The target is a helix-turn-helix transcriptional regulator from Cohnella.

Target sequence: MRMLNSYFTSDNQKYEAPNVPINLLNPLFLSFAKHHKLTPRETQVMRILVVEGMRNDDMAAQMHISPKTLKNHLACMMKKTNTYSSRSLQAMFFNYVLRTLLPTA

Starting binder sequence: SISAKEILYKLIKQDDDDVDEEVKSLFKKAIKKVEKKNKNSPKKEIILELLIIEFKNLNKNDDPDFIEFVLEILQAVEKKLSS

The predicted pose of the binder on its target:
């Protein structure tokens, strides 16, 4: 029983939650992560912050990590991005997307 | 499959008064601007996916600072598409 849900619960099996079509955003998450030198785990945290808007405690539970481990990830992400909150991390990503897709002349 | 525009309009229509009507109107205006300026562009679908994410998160989040953040994003989209 320990990790049985992971066999069938990749990104597709949720508790009737609607799926957001984020396939077009995935390259932008990877580009953002490369630009700020985020680890794969930090990139996963970034994706959950942006797409699902989840509180930190709920995020740690979904990722199957301790709240302390998540806090360490967020602290490292904030250092790398020179931000001070989950909201400012989200803001930096959205502004990055707008800058990338809608460059000024 | 269903387009990002159709998904976003559906989410706005199905909202059971969790999002202010003025905010819904701004989302509809942004969709129209994106469609007009990015006809036949893959950038259109990406921007609309961003707007879908923002709208869904408004329904989950009653933080006034998040609402202001979303309004700033909508304004930024409109400004960049007006040039």
């Amino acid at each position: 029983m320990r990790m049985l849900n992971s066999y069938f619960t990749s990104d597709n099996q949720k508790y009737e939650a609607p799926n957001v079509p984020i396939n077009l955003l995935n390259p932008l998450f990877l580009s953002f992560a490369k630009h700020h030198k985020l680890t794969p785990r930090e990139t996963q945290v970034m994706r959950i912050l942006v797409v699902e808007g989840m509180r930190n405690d709920d995020m740690a539970a979904q990722m199957h990590i301790s709240p302390k481990t998540l806090k360490n990830h967020l602290a490292c992400m904030m250092k790398k991005t020179n931000t001070y909150s989950s909201r400012s991390l989200q803001a930096m990503f959205f502004n990055y997307v707008l800058r990338t897709l809608l460059p000024t002349a | 499959s269903i387009s990002a525009k159709e998904i976003l309009y559906k989410l706005i229509k199905q909202d059971d008064d969790d999002v202010d009507e003025e905010v819904k109107s701004l989302f509809k205006k942004a969709i129209k601007k994106v469609e007009k300026k990015n006809k036949n562009s893959p950038k259109k679908e990406i921007i609309l996916e961003l707007l879908i994410i923002e709208f869904k998160n408004l329904n989950k989040n009653d933080d006034p600072d998040f609402i202001e953040f979303v309004l700033e994003i909508l304004q930024a989209v409109e400004k960049k598409l007006s040039s």

All structures and outcomes described here are computed predictions, and none has been checked by experiment.

## Trial 1: Positions 80 and 83

The binder mutations Lys80Arg/Ser83Gln are predicted to be advantageous. The starting design has no reliable placement on the target. Now Arg80, in helix 4, lies against target Leu98, Arg99 and Leu102 and hydrogen-bonds to the Leu102 backbone, while Gln83, in the terminal loop, meets target Thr104. Arginine offers both a packing surface and hydrogen-bond donors, though either mutation could account for the gain. This design becomes the reference.

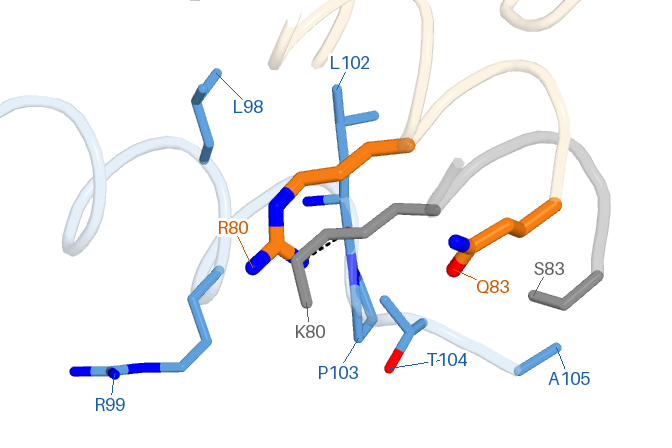
Lys80Arg/Ser83Gln near target Leu98, Arg99, Leu102 and Thr104, with old side chains gray, new ones orange and target residues blue. The close-ups each come from a single predicted structure, whose polar contacts are dashed; the description keeps to bonds found in a majority of the models.

## Trial 2: Position 81

Leu81Lys ranks worse than the reference. Leu81, in helix 4, rests against target Leu102, and with lysine the complex is no longer modelled with confidence. A charged group is probably a poor partner for this nonpolar patch. Leucine stays.

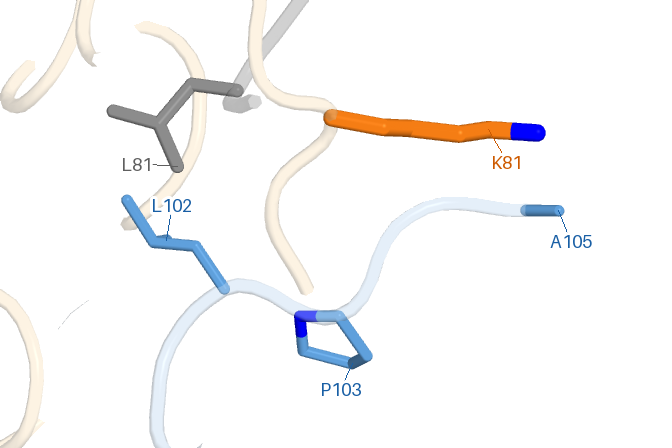
Leu81Lys beside target Leu102 and Pro103.

## Trial 3: Position 77

Predicted affinity is lower with Val77Ala. Valine, a turn earlier in helix 4, contacts target Leu98, whereas the alanine variant has no dependable placement. A lone methyl group is probably too short to fill the space, and the mutation is dropped.

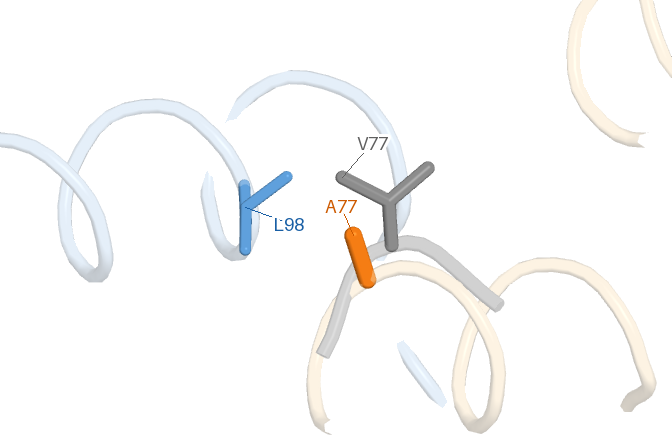
Val77Ala opposite target Leu98.

## Trial 4: Position 49

Glu49Met is predicted to be tolerated. In helix 3, glutamate touches target Pro21, while methionine spreads across Val20, Pro21, Leu24 and Leu25. Binder Ile47 and Leu50 also gain contacts with target Leu98 and Val97, respectively. The added nonpolar contact brings no clear benefit, so the reference stands.

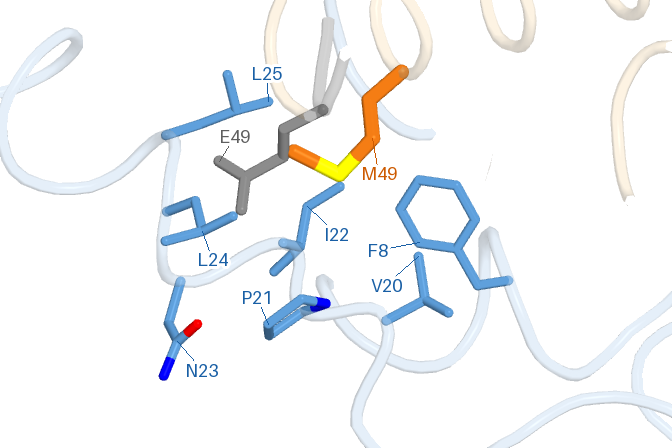
Glu49Met along the target segment from Val20 to Leu25.

## Trial 5: Position 66

With Phe66Asn, predicted affinity is much higher. Phenylalanine, in helix 4, leans against target Arg87, whereas asparagine hydrogen-bonds to it. The binder also repositions: its Glu54 forms a salt bridge with Arg87, and its Leu50 and Ile53 reach target Val97 and Phe94, although some other packing is lost. A small polar residue may both suit the arginine and let helix 3 settle better. This is the new reference.

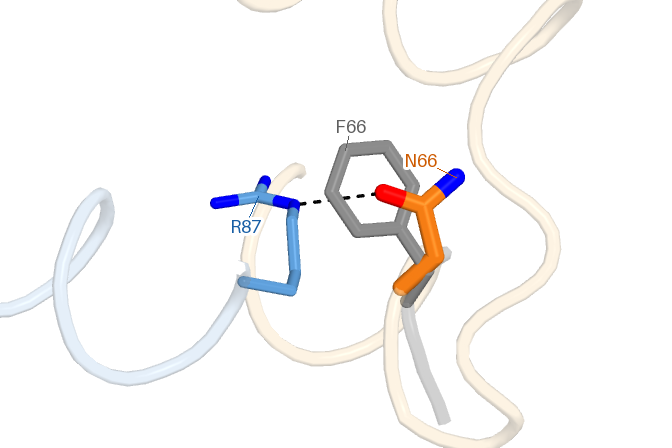
Phe66Asn beside target Arg87, with the old binder superimposed on the new pose.

## Trial 6: Positions 50, 54, 80 and 81

Leu50Ile/Glu54Gln/Arg80Met/Leu81Met is predicted to be damaging. In helix 3, Ile50 keeps target Phe94 and Val97 and adds Leu25, but neutral Gln54 gives up the salt bridge to target Arg87. Met80 cannot make arginine's hydrogen bond to the target Leu102 backbone, and Met81 leaves Leu102 as the binder moves. Any of these losses could matter, and the set is discarded.

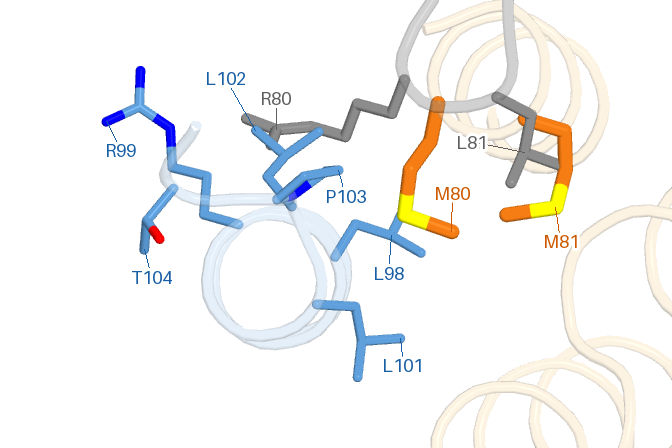
Arg80Met/Leu81Met near target Leu98, Leu101 and Leu102.

## Trial 7: Positions 11, 56, 59 and 77

Leu11Met/Lys56Arg/Asn59Leu/Val77Met ranks better. In helix 3, Lys56 only grazes target Tyr15 and Glu16, but Arg56 contacts Phe8 and Glu52 and hydrogen-bonds to the backbone of Val50 and Val51. Met77 preserves the contact with target Leu98, while positions 11 and 59 remain off the interface. The binder shifts, bringing its Ile7 to target Pro18 and losing contacts with Tyr84 and Ser85. Arg56 is a plausible contributor, but its effect is not isolated. All four mutations enter the reference.

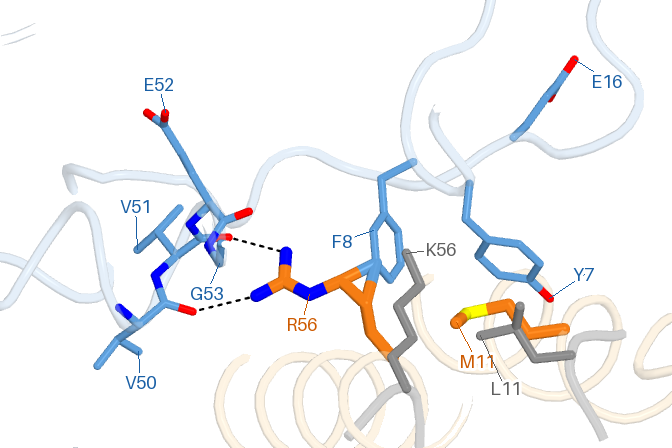
Lys56Arg/Leu11Met, with target Phe8, Val50, Val51 and Glu52.

## Trial 8: Positions 50, 60, 69 and 73

Predicted affinity is far lower for Leu50Arg/Lys60Glu/Phe69Trp/Ile73Phe, which finds no convincing binding mode. In the reference, Leu50 contacts target Phe94 and Val97, and the loop residue Lys60 hydrogen-bonds to the target Gly53 backbone. From helix 4, Phe69 covers target Arg87, Ser88 and Ala91, and Ile73 meets Phe94 and Leu98. A buried charge, a lost donor and larger rings are all possible causes. None is kept.

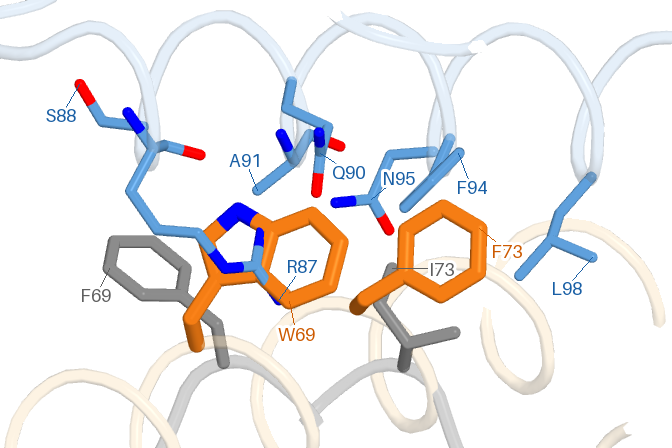
Phe69Trp/Ile73Phe near target Arg87, Ala91, Phe94 and Leu98, with the variant superimposed on the earlier design's pose.

## Trial 9: Positions 7, 46 and 80

Ile7Leu/Ile46Val/Arg80Val is predicted to be severely damaging, and its placement becomes uncertain. Ile7, in helix 1, normally touches target Pro18, and Ile46, in helix 3, sits against target Leu24 and Leu101. Valine shortens that side chain, and at position 80 it lacks arginine's reach and hydrogen bond to target Leu102. These losses may compound each other. The reference is retained.

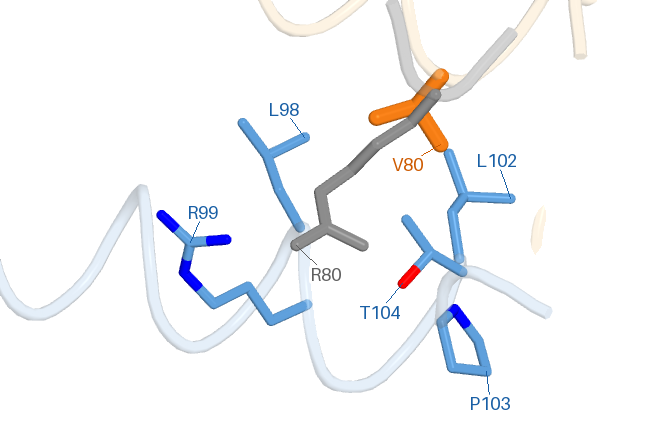
Arg80Val facing target Leu98, Arg99, Leu102 and Thr104.

## Trial 10: Positions 7, 53 and 81

Ile7Leu/Ile53Phe/Leu81Ala ranks far worse, with no trustworthy model of the complex. Ile53, in helix 3, fits against target Val50 and Phe94, where a rigid ring may be too bulky. Alanine at 81 would offer little to target Leu102, and leucine at 7 may alter the contact with target Pro18. The effects cannot be separated, and the set is rejected.

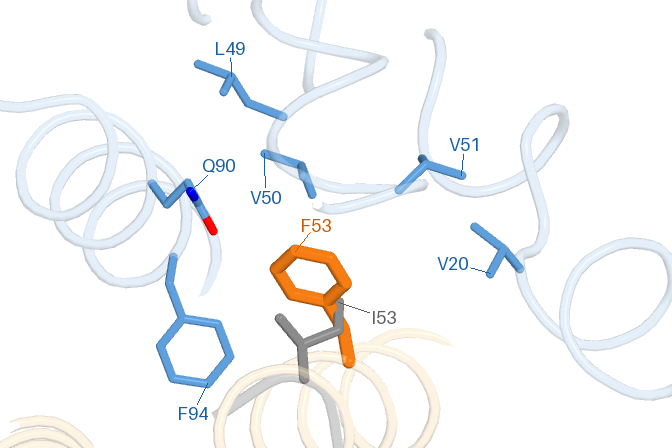
Ile53Phe near target Val50, Val51 and Phe94.

## Trial 11: Positions 49, 52 and 69

Predicted affinity is essentially unchanged by Glu49Gln/Ile52Leu/Phe69Tyr. Gln49 trades target Val20 for Ile22 and a hydrogen bond to the Pro21 backbone. Leu52, in helix 3, brushes target Phe8, where isoleucine makes no lasting contact. Tyr69 preserves the ring's contacts and adds a hydrogen bond to target Tyr84. Such new bonds may merely replace bonds to water. The reference stays.

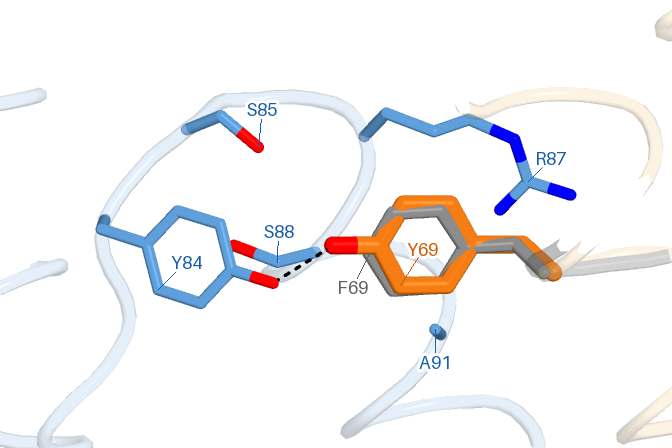
Phe69Tyr beside target Tyr84, Arg87, Ser88 and Ala91.

## Trial 12: Position 57

Asn57Lys lowers predicted affinity. Asparagine, in helix 3, hydrogen-bonds to target Gln90, whereas lysine bonds to the target Val50 backbone and the binder moves. Despite some new contacts, binder Ile53 leaves target Phe94, Glu54 loses its salt bridge, and Arg56 loses its own bond to Val50. The rearrangement seems to cost more than it returns, so asparagine is kept.

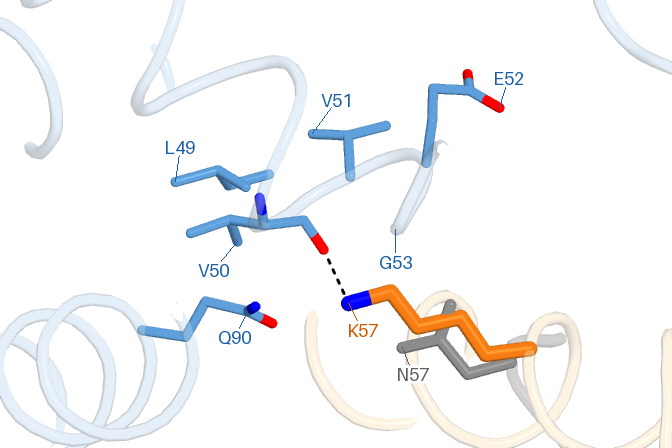
Asn57Lys near target Val50 and Gln90, with the old binder superimposed on the new pose.

## Trial 13: Positions 14, 52, 57 and 81

Gln14Ser/Ile52Gln/Asn57Gln/Leu81Trp ranks much worse. Ser14, in helix 1, loses glutamine's contact with target Tyr15, and Gln57 only skims target Gln90 instead of hydrogen-bonding to it. Position 52 stays clear of the target, and Trp81 still meets target Leu102. As the binder shifts, its Ile7 and Arg56 lose links to target Pro18 and Val50. No single loss clearly explains so large a drop, and the variant is set aside.

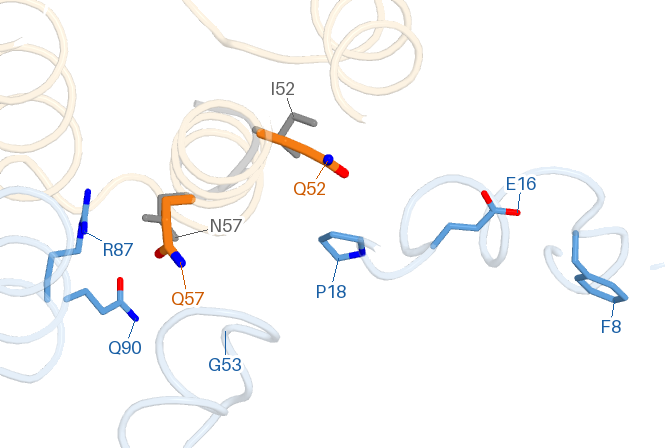
Asn57Gln/Ile52Gln, with target Phe8, Gly53, Arg87 and Gln90.

## Trial 14: Positions 10 and 49

Lys10Arg/Glu49Gln is predicted to be tolerated. Lys10, in helix 1, has only a marginal contact with target Glu16, and arginine has no persistent one. Gln49 touches target Val20 just as glutamate does, suggesting that the charge is dispensable here. The reference is unchanged.

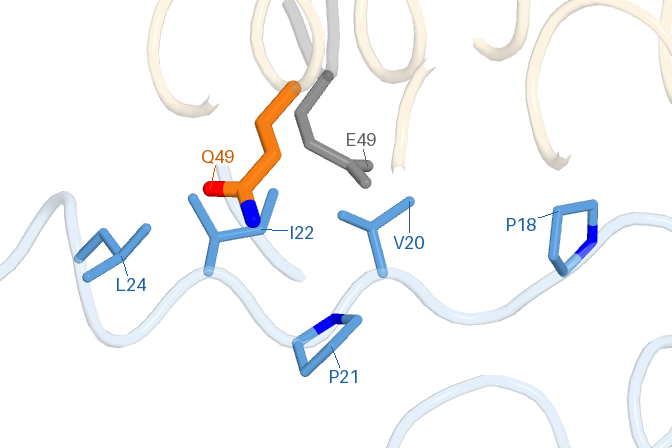
Glu49Gln beside target Val20, Pro21 and Ile22.

## Trial 15: Positions 45, 47 and 57

Predicted affinity is higher with Glu45Asp/Ile47Leu/Asn57Arg, all in helix 3. Asp45 comes just within reach of target Leu24, and Leu47 adds target Leu101 to the existing Leu102 contact. Arg57 keeps the hydrogen bond to target Gln90, despite approaching the similarly charged Arg87.

The binder resettles, so that its Ile46 reaches target Leu25 and its Glu49 hydrogen-bonds to the backbone of target Asn23 and Leu25. These gains may outweigh losses that include the Glu54 salt bridge and the Arg56 bond to target Val50. The three mutations are carried forward together.

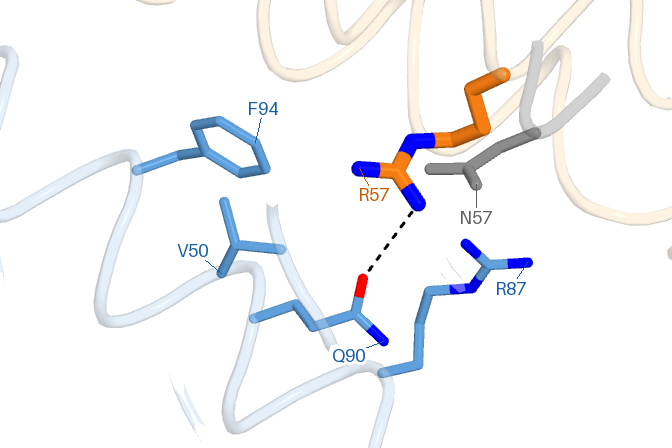
Asn57Arg near target Arg87, Gln90 and Phe94.

## Trial 16: Positions 54 and 75

Glu54Leu/Gln75Glu ranks level with the reference. Leucine lies against target Phe94 as glutamate does, and position 75, in helix 4, remains outside the interface. Binder Arg57 moves away from target Arg87 toward Phe94 and the Leu49 backbone, while binder Asp63 and Asn66 lose their bonds to Arg87. These changes may offset one another. Neither mutation is adopted.

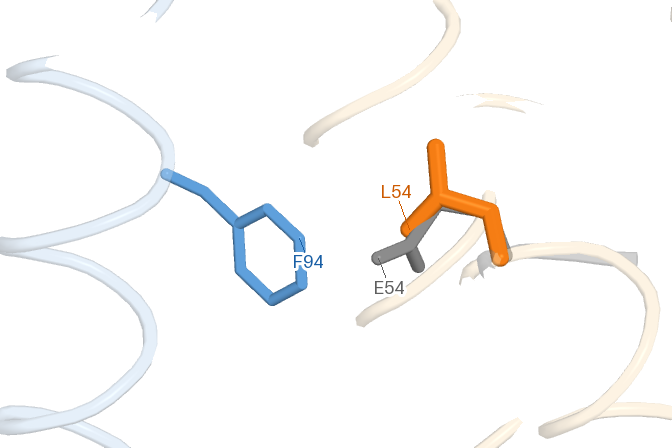
Glu54Leu against target Phe94.

## Trial 17: Positions 45, 56 and 63

Asp45Thr/Arg56Glu/Asp63Glu is predicted to be strongly damaging. Thr45 sits more closely against target Leu24, while position 56 exchanges faint contacts with target Ile22 and Val51 for equally faint ones with Tyr7, Ala17 and Pro18. In the loop, Glu63 loses aspartate's salt bridge to target Arg87, although binder Glu54 regains one.

The binder also moves, separating its Ile46 from target Leu25 and breaking its Glu49 bonds to the backbone of target Asn23 and Leu24. Because the Asp63 bridge is lost without penalty in trial 16, this wider disruption is the likelier cause. The reference stands.

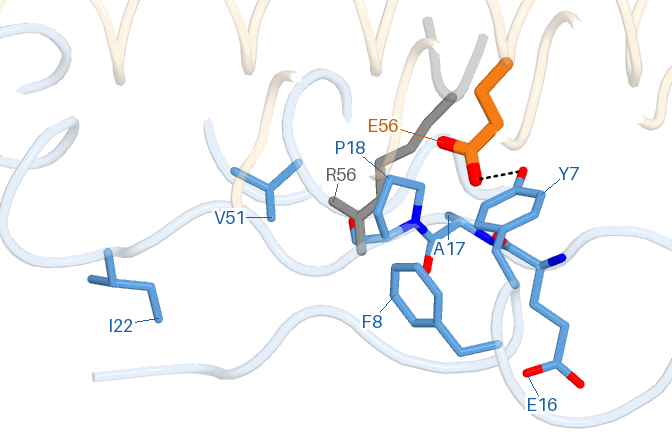
Arg56Glu, with target Tyr7, Ala17, Pro18, Ile22 and Val51.

## Trial 18: Positions 10, 14, 53 and 81

For Lys10Leu/Gln14Phe/Ile53Phe/Leu81Tyr, predicted affinity is much lower and no reliable complex emerges. Lys10 and Gln14 only skirt the target around Ala17, but Ile53 nestles among target Ile22, Val50, Val51 and Phe94, and Leu81 meets target Leu102. As in trial 10, crowding at 53 is plausible, though both trials also replace Leu81. The set is discarded.

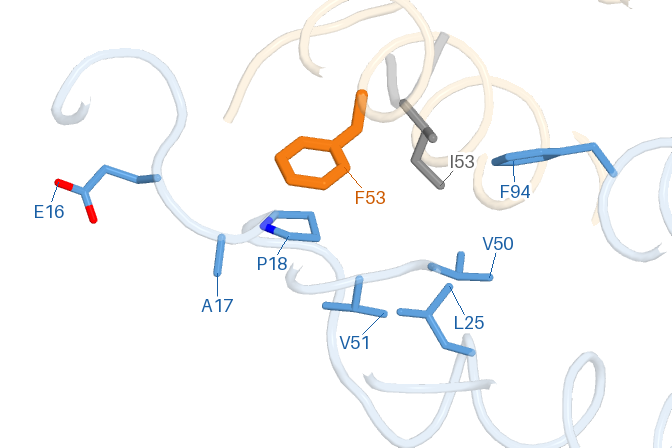
Ile53Phe near target Val50, Val51 and Phe94.

## Trial 19: Positions 7, 18 and 57

Ile7Tyr/Asp18Glu/Arg57Asn is predicted to be tolerated. Tyr7 keeps target Val20 and adds Pro18, while loop position 18 of the binder stays away from the target. Asn57 removes the repulsion with target Arg87 but lacks the hydrogen bond to Gln90, and the shifted binder loses its Asp63 salt bridge. Gains and losses appear to balance, leaving the reference in place.

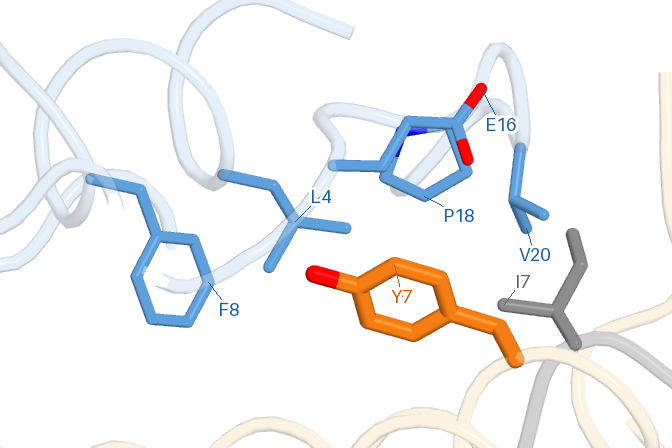
Ile7Tyr beside target Pro18 and Val20.

## What the target favors

The best design is that of trial 15, which ranks far better than the start and has a confidently modelled interface.

Final binder sequence: SISAKEILYKMIKQDDDDVDEEVKSLFKKAIKKVEKKNKNSPKKDILLELLIIEFRRLLKNDDPDNIEFVLEILQAMEKRLSQ

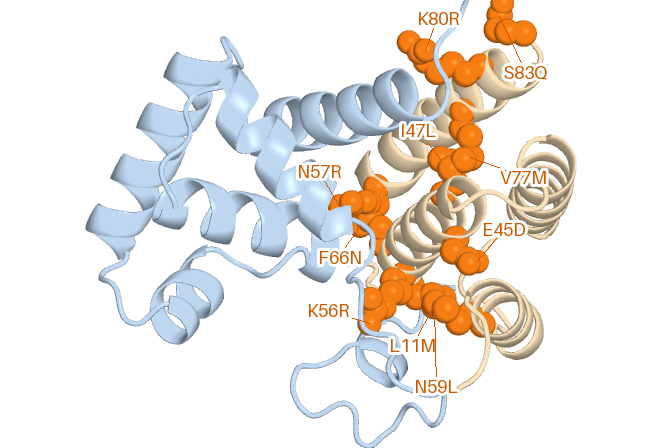
The final complex, with the target pale blue, the binder pale orange and side chains that differ from the start as orange spheres.

The predictions favor a nonpolar center built from binder helices 3 and 4. Aliphatic residues at 46, 47, 50, 73, 77 and 81 cover target Leu24, Leu25 and the stretch from Phe94 to Leu102. Ile53 fits against target Ile22, Val50, Val51 and Phe94, and an aromatic ring at 69 lies over target Arg87 and Ala91.

Around this center, they favor asparagine over phenylalanine at 66, beside target Arg87, and designs with Arg80 bonding to the target Leu102 backbone. Binder Lys43, Glu49 and Lys60 also bond to the target backbone, although position 49 accepts methionine or glutamine in earlier references.

The clearest changes to avoid are alanine at 77 and lysine at 57 or 81, each predicted to be damaging alone. Larger rings at 53 or 73, a charge at 50, glutamate at 56 and loss of Arg80 are also suspect, though seen only in combinations. Extra contacts at the rim do not by themselves raise predicted affinity.